# Changes to a nanobody directed at 5-formyltetrahydrofolate cyclo-ligase

The target was 5-formyltetrahydrofolate cyclo-ligase, an enzyme of folate metabolism, from Pseudomonadota. Its site comprised a loop of hydrophobic and acidic residues, the end of a helix and a neighbouring strand.

Target sequence: MKPDNKKELLRKEMKKKRSSLDNAARNEKSRKIIETLCRTKEFEQSNTVFCYVSYMDEVETNLVINHILRNNLKLYVPKIINNEEMIAIRLSNLSDLEPDKIGILTPKTGEILLEPIDVVITPGLGFTRKCERLGYGRGYYDRWFSKNSVKTKIGVAFEIQITDNLPVEKTDVPMDMLITEKNTINMQ

Starting nanobody: QVQLQESGGGLVQAGGSLRLSCAASGTILRVNKMGWYRQAPGKERELVAGILDSGVTSYADSVKGRFTISRDNAKNTVYLQMNSLKPEDTAVYYCAVFVLLRGSRGRVAFYWGQGTQVTVSS

Here is the predicted structure of the unmutated complex.
């Protein structure tokens, strides 16, 4: 079976697992993940953060985004500008967020990222205990990592998104650490 | 190793123009992003303009319509055309460059220029 076919089957499985969490469970588990994230040395020492704005079944990022803005850290959020390119764009005020064509909140305009990033908070459908990441299939984060200077790549996921096996391609970028509501895993 | 050569600064009267340039040389496989920051006395360094390898540009609100960023990929050089200069534009301007280093297995490095003074007199 080709790696792309194995990945698509695994994506379907992981989407089903993630959607099985009800809103209360997602909220509670997300809160635990974000609390753990904010206590890491890597995040405590950070001044610049690239963080996704959570959508649907993802680990919810509103608490960490609010924390970053309240503490006057620099926050960048994703913006999809075409089928192949995601950029990081500065977010200084929550009021600047507007839904894009598929409903993901992002600013219409803002400063593009032109500095190293201390921490990237990274979503995904599945992760391994080796910090390998299965994305949504478009390669936005892997390509973005190939163009940017990042100190620490942190994957956030619910424990049910951890899998033992993931087909890995040479262009796939692993995380430096992975945080779930139950565990913190550093890449070996 | 990467070296940045900045040029084009100086003293100019309000309303005048200057063109900054910054050329990257060294063990470069590819230059990804390029741009300019500035720092006025007693203030924090701020982004002035940036340009991605895709051609996407970004400008600070204070310079929109007056400054134009461009790049020459064959020379690994970024330019900032500064028109209608104001005394408020007085600052040290720093080139900022993201580089894929030759032999780096895909590692991207970030470099600052040494800075060039721009002084706009009234």
């Amino acid at each position: 079976m080709k790696p792309d076919n194995k990945k698509e089957l695994l994506r379907k499985e992981m989407k089903k697992k993630r959607s099985s969490l009800d809103n209360a469970a997602r909220n509670e588990k997300s809160r635990k993940i974000i609390e753990t994230l904010c206590r890491t040395k890597e995040f405590e020492q950070s001044n610049t953060v690239f963080c996704y704005v959570s959508y649907m079944d993802e680990v919810e990022t509103n608490l960490v985004i609010n924390h970053i803005l309240r503490n006057n850290l620099k926050l960048y959020v994703p913006k999809i500008i075409n089928n192949e390119e995601m950029i990081a764009i500065r977010l200084s005020n929550l009021s600047d967020l507007e839904p894009d064509k598929i409903g993901i909140l992002t600013p219409k305009t803002g400063e593009i990222l032109l500095e190293p990033i201390d921490v990237v908070i990274t979503p995904g459908l599945g992760f391994t205990r080796k910090c390998e990441r299965l994305g949504y299939g478009r390669g936005y984060y892997d390509r973005w990592f190939s163009k940017n200077s990042v100190k620490t790549k942190i994957g956030v996921a619910f424990e049910i998104q951890i899998t033992d096996n993931l087909p890995v391609e040479k262009t796939d970028v692993p995380m430096d650490m992975l945080i779930t509501e139950k565990n913190t895993i550093n890449m070996q | 190793q990467v070296q940045l050569q900045e040029s084009g600064g100086g003293l100019v009267q309000a309303g005048g123009s200057l063109r900054l340039s910054c050329a990257a040389s060294g063990t470069i496989l590819r230059v990804n992003k390029m741009g300019w920051y500035r720092q006025a006395p007693g203030k924090e360094r701020e982004l002035v303009a940036g340009i991605l390898d895709s051609g996407v540009t970004s400008y600070a609100d204070s310079v929109k319509g007056r400054f134009t960023i461009s790049r020459d990929n064959a020379k690994n050089t970024v330019y900032l055309q500064m028109n209608s200069l104001k005394p408020e534009d007085t600052a040290v301007y720093y080139c900022a460059v993201f580089v894929l280093l030759r032999g780096s297995r895909g590692r991207v490095a970030f470099y600052w220029g040494q800075g060039t003074q721009v002084t706009v007199s009234s």

All structures and outcomes here were computed, and none was measured. Residues are numbered sequentially along each chain, without an antibody numbering scheme.

The 122-residue binder initially lay against the target loop from Glu111 to Pro116, also reaching target Lys147 to Ser149 at the helix end and Glu85 on the strand. Each mutant was made from the running best, at first the starting design, and compared with it.

## Lysine in place of Phe98

Phe98, in the binder's CDR3, rested against target Leu114, Glu115, Asn148 and Ser149. With lysine there, the binder was predicted to hold the target far less firmly, and the change was dropped. No reliable binding arrangement emerged. The new lysine may have been repelled by binder Lys33, which already engaged target Leu114 and Asn148.

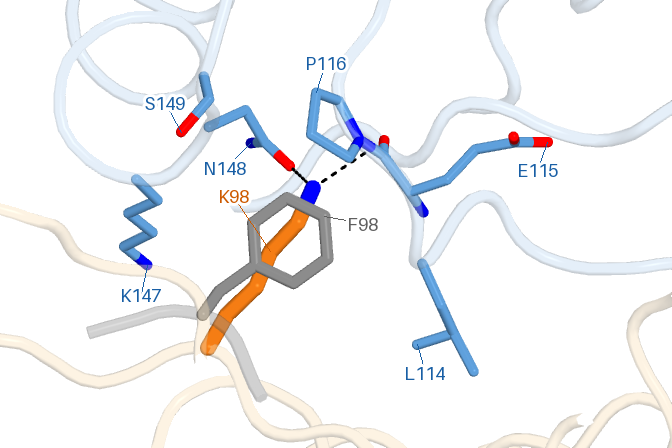
Lysine (orange) in place of Phe98 (gray), with target Leu114 to Pro116 and Lys147 to Ser149 in blue. Only one of the repeated predictions is pictured each time, with dashes for its possible hydrogen bonds; the description keeps to bonds found in a majority of the models.

## Glutamate in place of Phe110

CDR3 residue Phe110 lay against target Glu115 and Pro116. When glutamate was introduced, predicted binding improved, and this mutant became the running best.

Glu110 still touched target Pro116 but brought a like charge near Glu115, so its own contacts did not explain the gain. Rearranged hydrogen bonds may have contributed. Binder Tyr37 left target Leu114 to bond with Glu115, binder Lys33 switched from the backbone of target Leu113 to that of Leu114, and binder Asn32 gained a bond to the backbone of target Lys147.

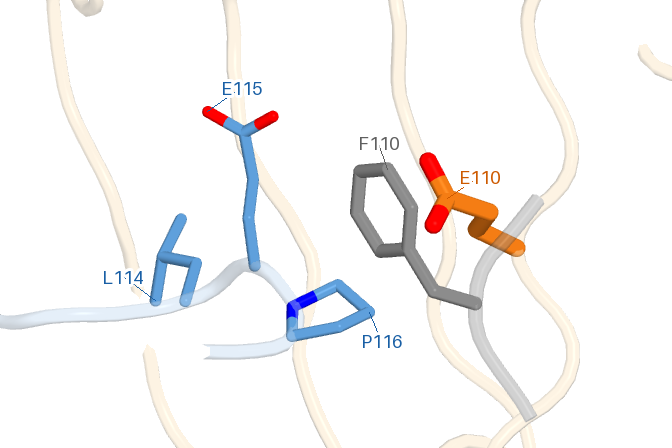
Glutamate in place of Phe110, with target Leu114, Glu115 and Pro116.

## Alanine in place of Gly106 and leucine in place of Val108

In CDR3, the Gly106 backbone hydrogen-bonded to target Ser146 and Ser149, while Val108 touched target Asn148 and bonded through its backbone to Ser149. The takeaway was that modelled binding held steady, and neither change was kept. Ala106 only grazed the target, whereas Leu108 lay against target Asn148 and Ser149. Either the lost bonds mattered little or new packing offset them.

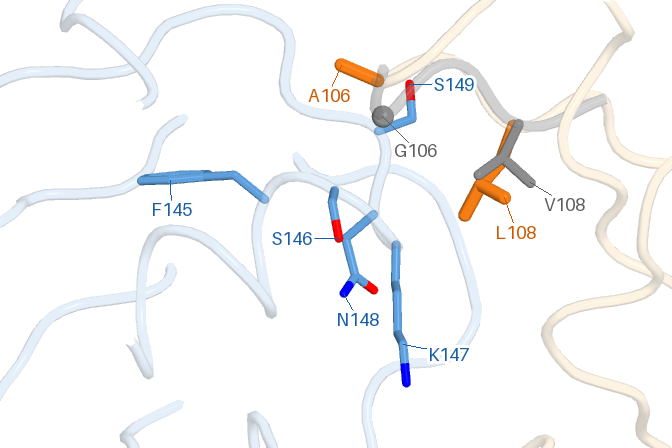
Alanine in place of Gly106 and leucine in place of Val108, with target Phe145 to Ser149.

## Tyrosine in place of Leu100, serine in place of Gly106 and glycine in place of Glu110

These CDR3 residues had contacted, respectively, target Lys147, the serines at the helix end, and Pro116. Once the changes were in the sequence, computed affinity was about the same, and the running best stood. Tyr100 still met target Lys147, Ser106 made only glancing contact, and Gly110 had no stable partner, although binder Trp112 now reached target Glu115. This suggested that the glutamate side chain was dispensable.

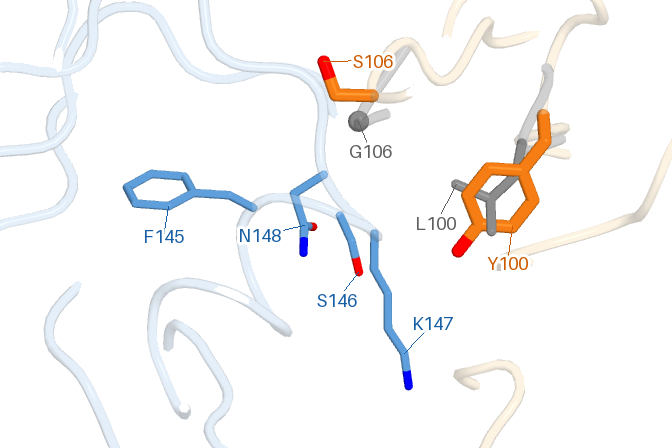
Serine in place of Gly106 and tyrosine in place of Leu100, with target Phe145 to Asn148.

## Leucine in place of Lys33, tryptophan in place of Asp53 and asparagine in place of Val108

Lys33 in CDR1 hydrogen-bonded to target Asn148 and the Leu114 backbone. Asp53 in CDR2 brushed target Lys147, and binder Val108 contacted target Asn148 and Ser149. Introduced together, the changes were a large setback for predicted binding and were discarded. No dependable complex was obtained. Lost hydrogen bonds or added bulk could have been responsible, but no single change could be blamed.

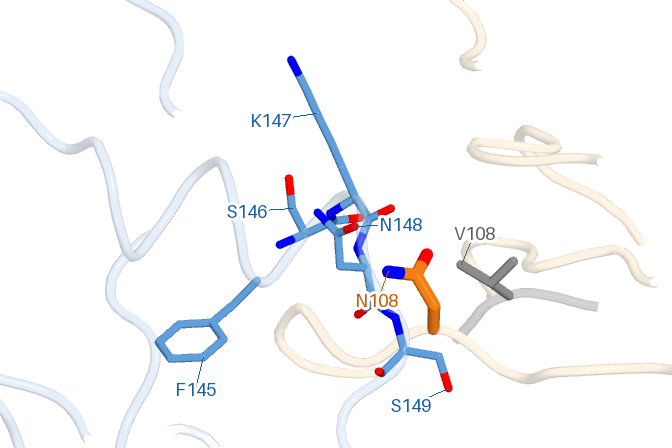
Asparagine in place of Val108, with target Phe145 to Ser149.

## Alanine in place of Lys33, lysine in place of Phe98 and tyrosine in place of Glu110

Binder Lys33 bridged target Leu114 and Asn148, binder Phe98 covered target Leu114 and Glu115, and binder Glu110 touched target Pro116. With these changes, the binder was predicted to hold the target more firmly, and all three were carried forward.

The binder shifted on the site. Its Ala33 touched target Leu114, and its Lys98 hydrogen-bonded to target Asn148 and the Leu113 backbone, as Lys33 had in the starting design. Tyr110 spread across target Leu114, Glu115, Pro116 and Ser149, bonding to the Ser149 backbone. Lys98 had fared badly alone, so removing Lys33 may have freed a polar site for it while tyrosine replaced the lost aromatic packing. The separate contributions were not isolated.

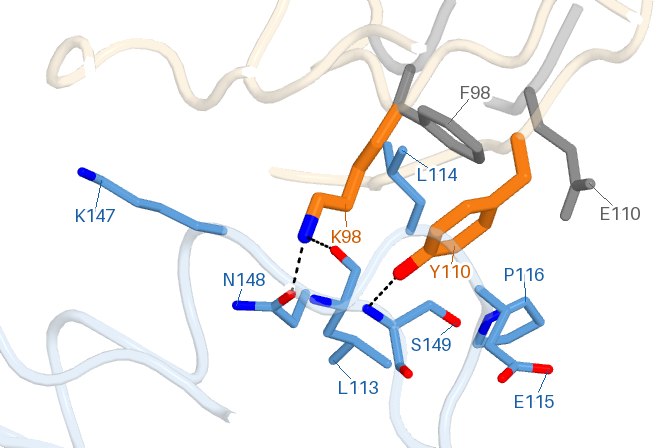
Tyrosine in place of Glu110 and lysine in place of Phe98, with target Leu113 to Pro116 and Lys147 to Ser149.

## Glycine in place of Asn32, proline in place of Ile51 and phenylalanine in place of Tyr110

Binder Asn32 (CDR1) and Tyr110 bonded to the target backbone at Lys147 and Ser149, respectively, and Ile51 (CDR2) grazed target Ile112. When the changes entered the running best, predicted binding was greatly weakened, and they were rejected.

Gly32 lost steady contact, and Phe110 stayed on the target loop but left Ser149. Pro51 met target Ile112 and Leu114, while binder Leu52 came away from target Ile87 and Ile112. Both the missing hydrogen bonds and distortion of CDR2 by proline were plausible causes.

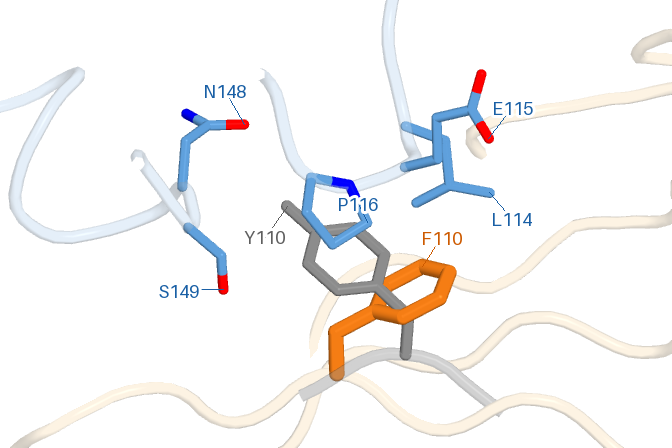
Phenylalanine in place of Tyr110, with target Leu114 to Pro116, Asn148 and Ser149.

## Glycine in place of Ser54 and arginine in place of Tyr110

Ser54 in CDR2 hydrogen-bonded to target Glu85, and binder Tyr110 spanned the target loop and Ser149. Once both were replaced, expected affinity was far lower, and the mutant was set aside. The binder could not be placed with confidence. Arginine may have substituted poorly for the ring, and glycine had no hydroxyl to offer target Glu85.

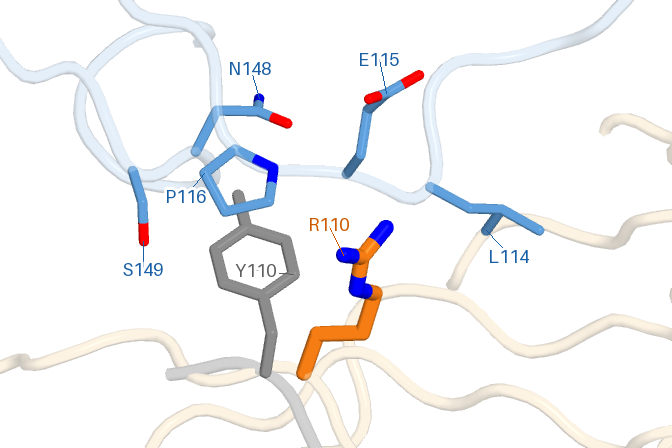
Arginine in place of Tyr110, with target Leu114 to Pro116, Asn148 and Ser149.

## Glycine in place of Arg105

Arg105 in CDR3 had no lasting contact with the target. Introduced into this binder, glycine was a neutral change for predicted binding and was not retained. It found no partner either, consistent with a position outside the interface.

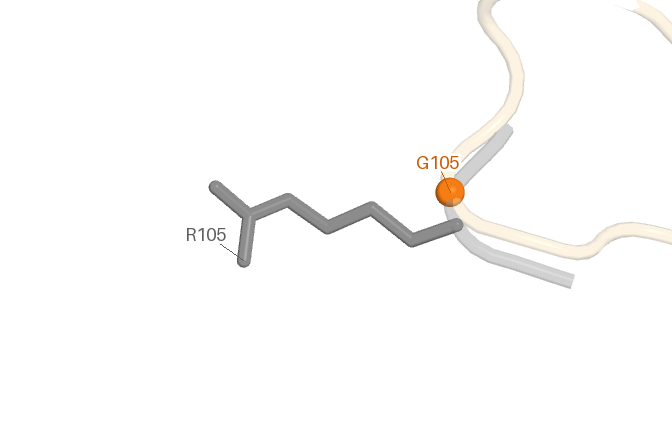
Glycine in place of Arg105, with no target residue near enough to draw.

## Glutamate in place of Leu29 and leucine in place of Asn32

In CDR1, Leu29 lacked a stable target contact, while Asn32 bonded to the backbone of target Lys147. Modelled binding improved with this pair, and the mutant became the running best.

Glu29 remained unengaged, and Leu32 settled against target Lys147, whose long aliphatic stem can suit a hydrophobic partner. Binder Lys98 moved its backbone hydrogen bond from target Leu113 to Lys147, and binder Arg30 came near the like charge of that target lysine. The contacts pointed to Leu32 as the likelier contributor, but it was not tested alone.

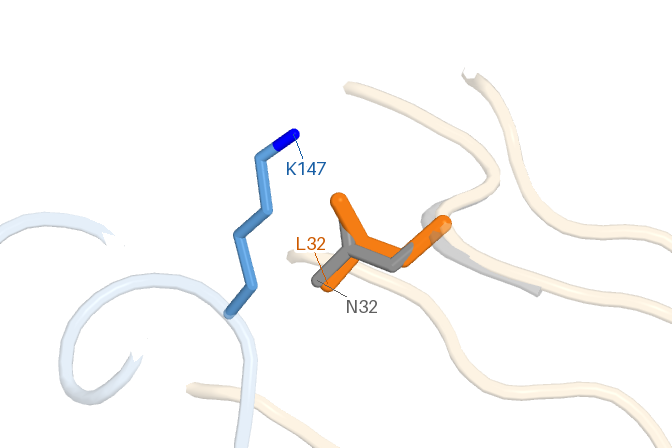
Leucine in place of Asn32, with target Lys147.

## Glutamine in place of Ser54, arginine in place of Lys98 and serine in place of Leu100

Binder Ser54 bonded to target Glu85, and binder Lys98 to target Asn148 and the Lys147 backbone. Leu100 no longer had a steady partner. With the changes, the binder was predicted to hold the target about as firmly, so the running best stayed.

Gln54 and Arg98 preserved those bonds, adding packing against target Ile81 and a bond to the target Leu113 backbone, respectively. Ser100 was unengaged. Keeping the existing bonds apparently mattered more than adding contacts.

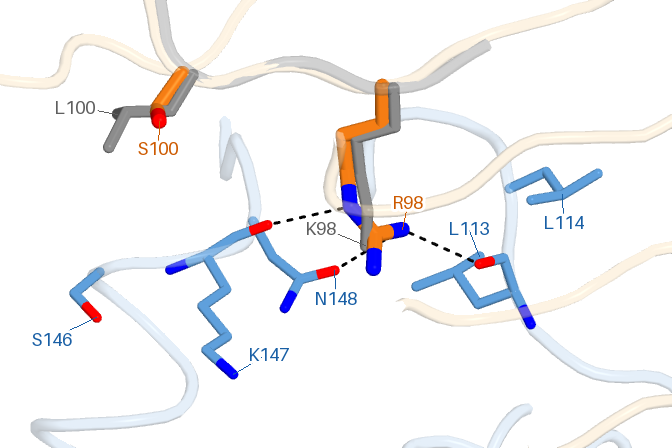
Arginine in place of Lys98 and serine in place of Leu100, with target Leu113, Leu114 and Ser146 to Asn148.

## Tryptophan in place of Ala33

Binder Ala33 sat against target Leu114. When tryptophan was introduced, computed binding was sharply weakened, and alanine was retained. No credible complex resulted, probably because the large, rigid indole could not fit so close to the target loop.

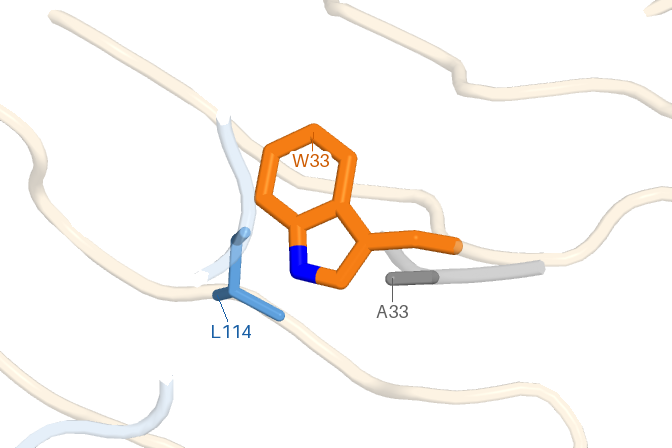
Tryptophan in place of Ala33, with target Leu114.

## Glycine in place of Arg30

Arg30 in CDR1 held its positive charge near target Lys147. The takeaway for glycine was that predicted binding held steady, and the change was not adopted. Gly30 made no persistent contact, suggesting that the repulsion it removed had cost little.

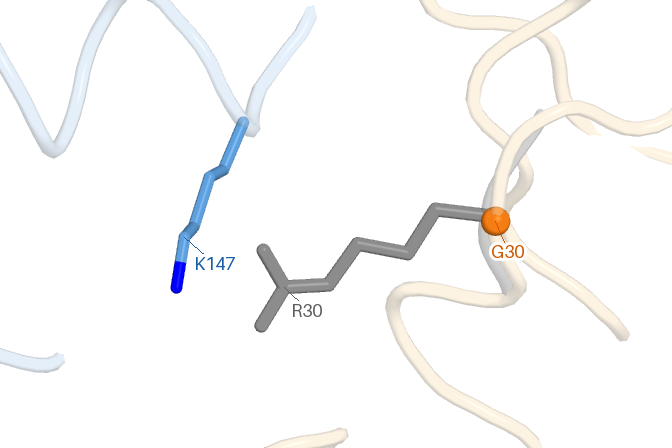
Glycine in place of Arg30, with target Lys147.

## Glutamate in place of Leu32 and methionine in place of Ala33

Binder Leu32 and Ala33 rested on target Lys147 and Leu114, respectively. Once both changes were present, predicted affinity was much lower, and neither was kept. The modelling gave no trustworthy arrangement. Glutamate could in principle have paired with the target lysine, but lost hydrophobic packing or crowding by methionine may have dominated.

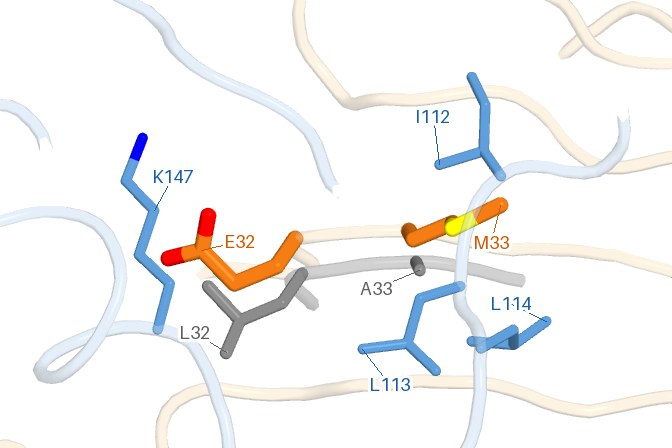
Glutamate in place of Leu32 and methionine in place of Ala33, with target Ile112 to Leu114 and Lys147.

## Aspartate in place of Gly50

Gly50 in CDR2 lightly touched target Ile112. Introduced here, aspartate was a setback for modelled binding, and glycine stayed. Asp50 pressed against target Leu114, and binder Leu52 lost contact with target Ile87. Placing a carboxylate against a hydrophobic side chain probably carried a desolvation cost.

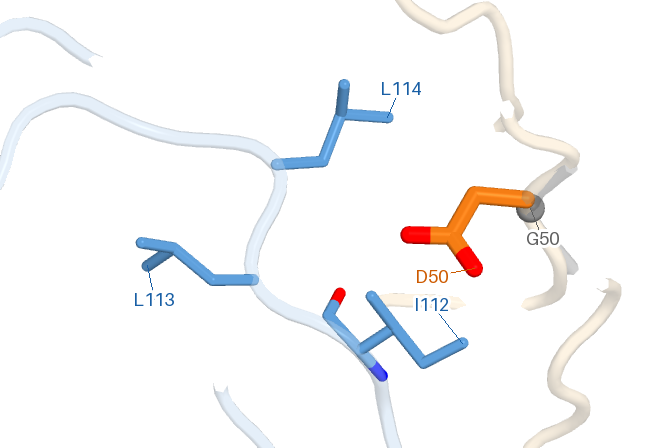
Aspartate in place of Gly50, with target Ile112, Leu113 and Leu114.

## The final design and what the predictions favored

The overall best carried glutamate in place of Leu29, leucine in place of Asn32, alanine in place of Lys33, lysine in place of Phe98 and tyrosine in place of Phe110. It was predicted to bind far better than the starting design, with a confidently modelled interface.

Final sequence: QVQLQESGGGLVQAGGSLRLSCAASGTIERVLAMGWYRQAPGKERELVAGILDSGVTSYADSVKGRFTISRDNAKNTVYLQMNSLKPEDTAVYYCAVKVLLRGSRGRVAYYWGQGTQVTVSS

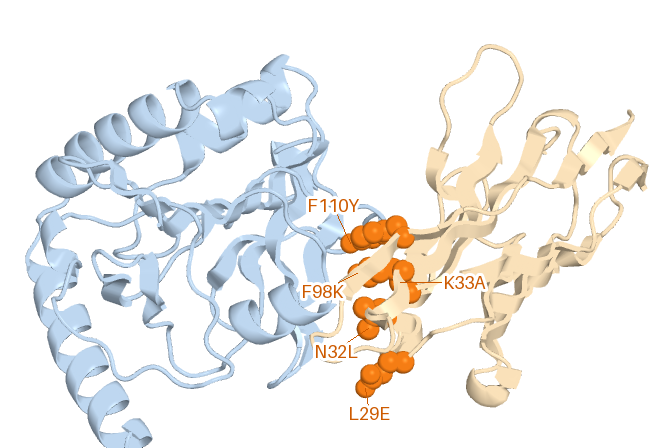
The final complex, with the target pale blue, the binder pale orange and side chains that differ from the start as orange spheres.

The predictions favored a binder that bridged the target loop and helix end through a combination of positions. These were a small residue at 33 against target Leu114, lysine or arginine at 98 bonding to target Asn148 and nearby backbone, and tyrosine at 110 covering target Leu114 to Pro116 while bonding to Ser149. Aliphatic side chains at binder positions 32 and 108 suited target Lys147.

Around this core, binder Tyr37, Leu47, Leu52 and Ser58 lined the target loop. Binder Asp53 formed a salt bridge with target Lys147, and a hydrogen-bond donor at binder position 54 met target Glu85. The arginines at binder positions 30 and 105 appeared dispensable.

The predictions disfavored tryptophan at binder position 33, aspartate at 50, and lysine at 98 without accompanying changes. Less certainly, because these came in combinations, they argued against leucine or methionine at 33, glutamate at 32, proline at 51, and replacing Tyr110 once Lys98 was in place.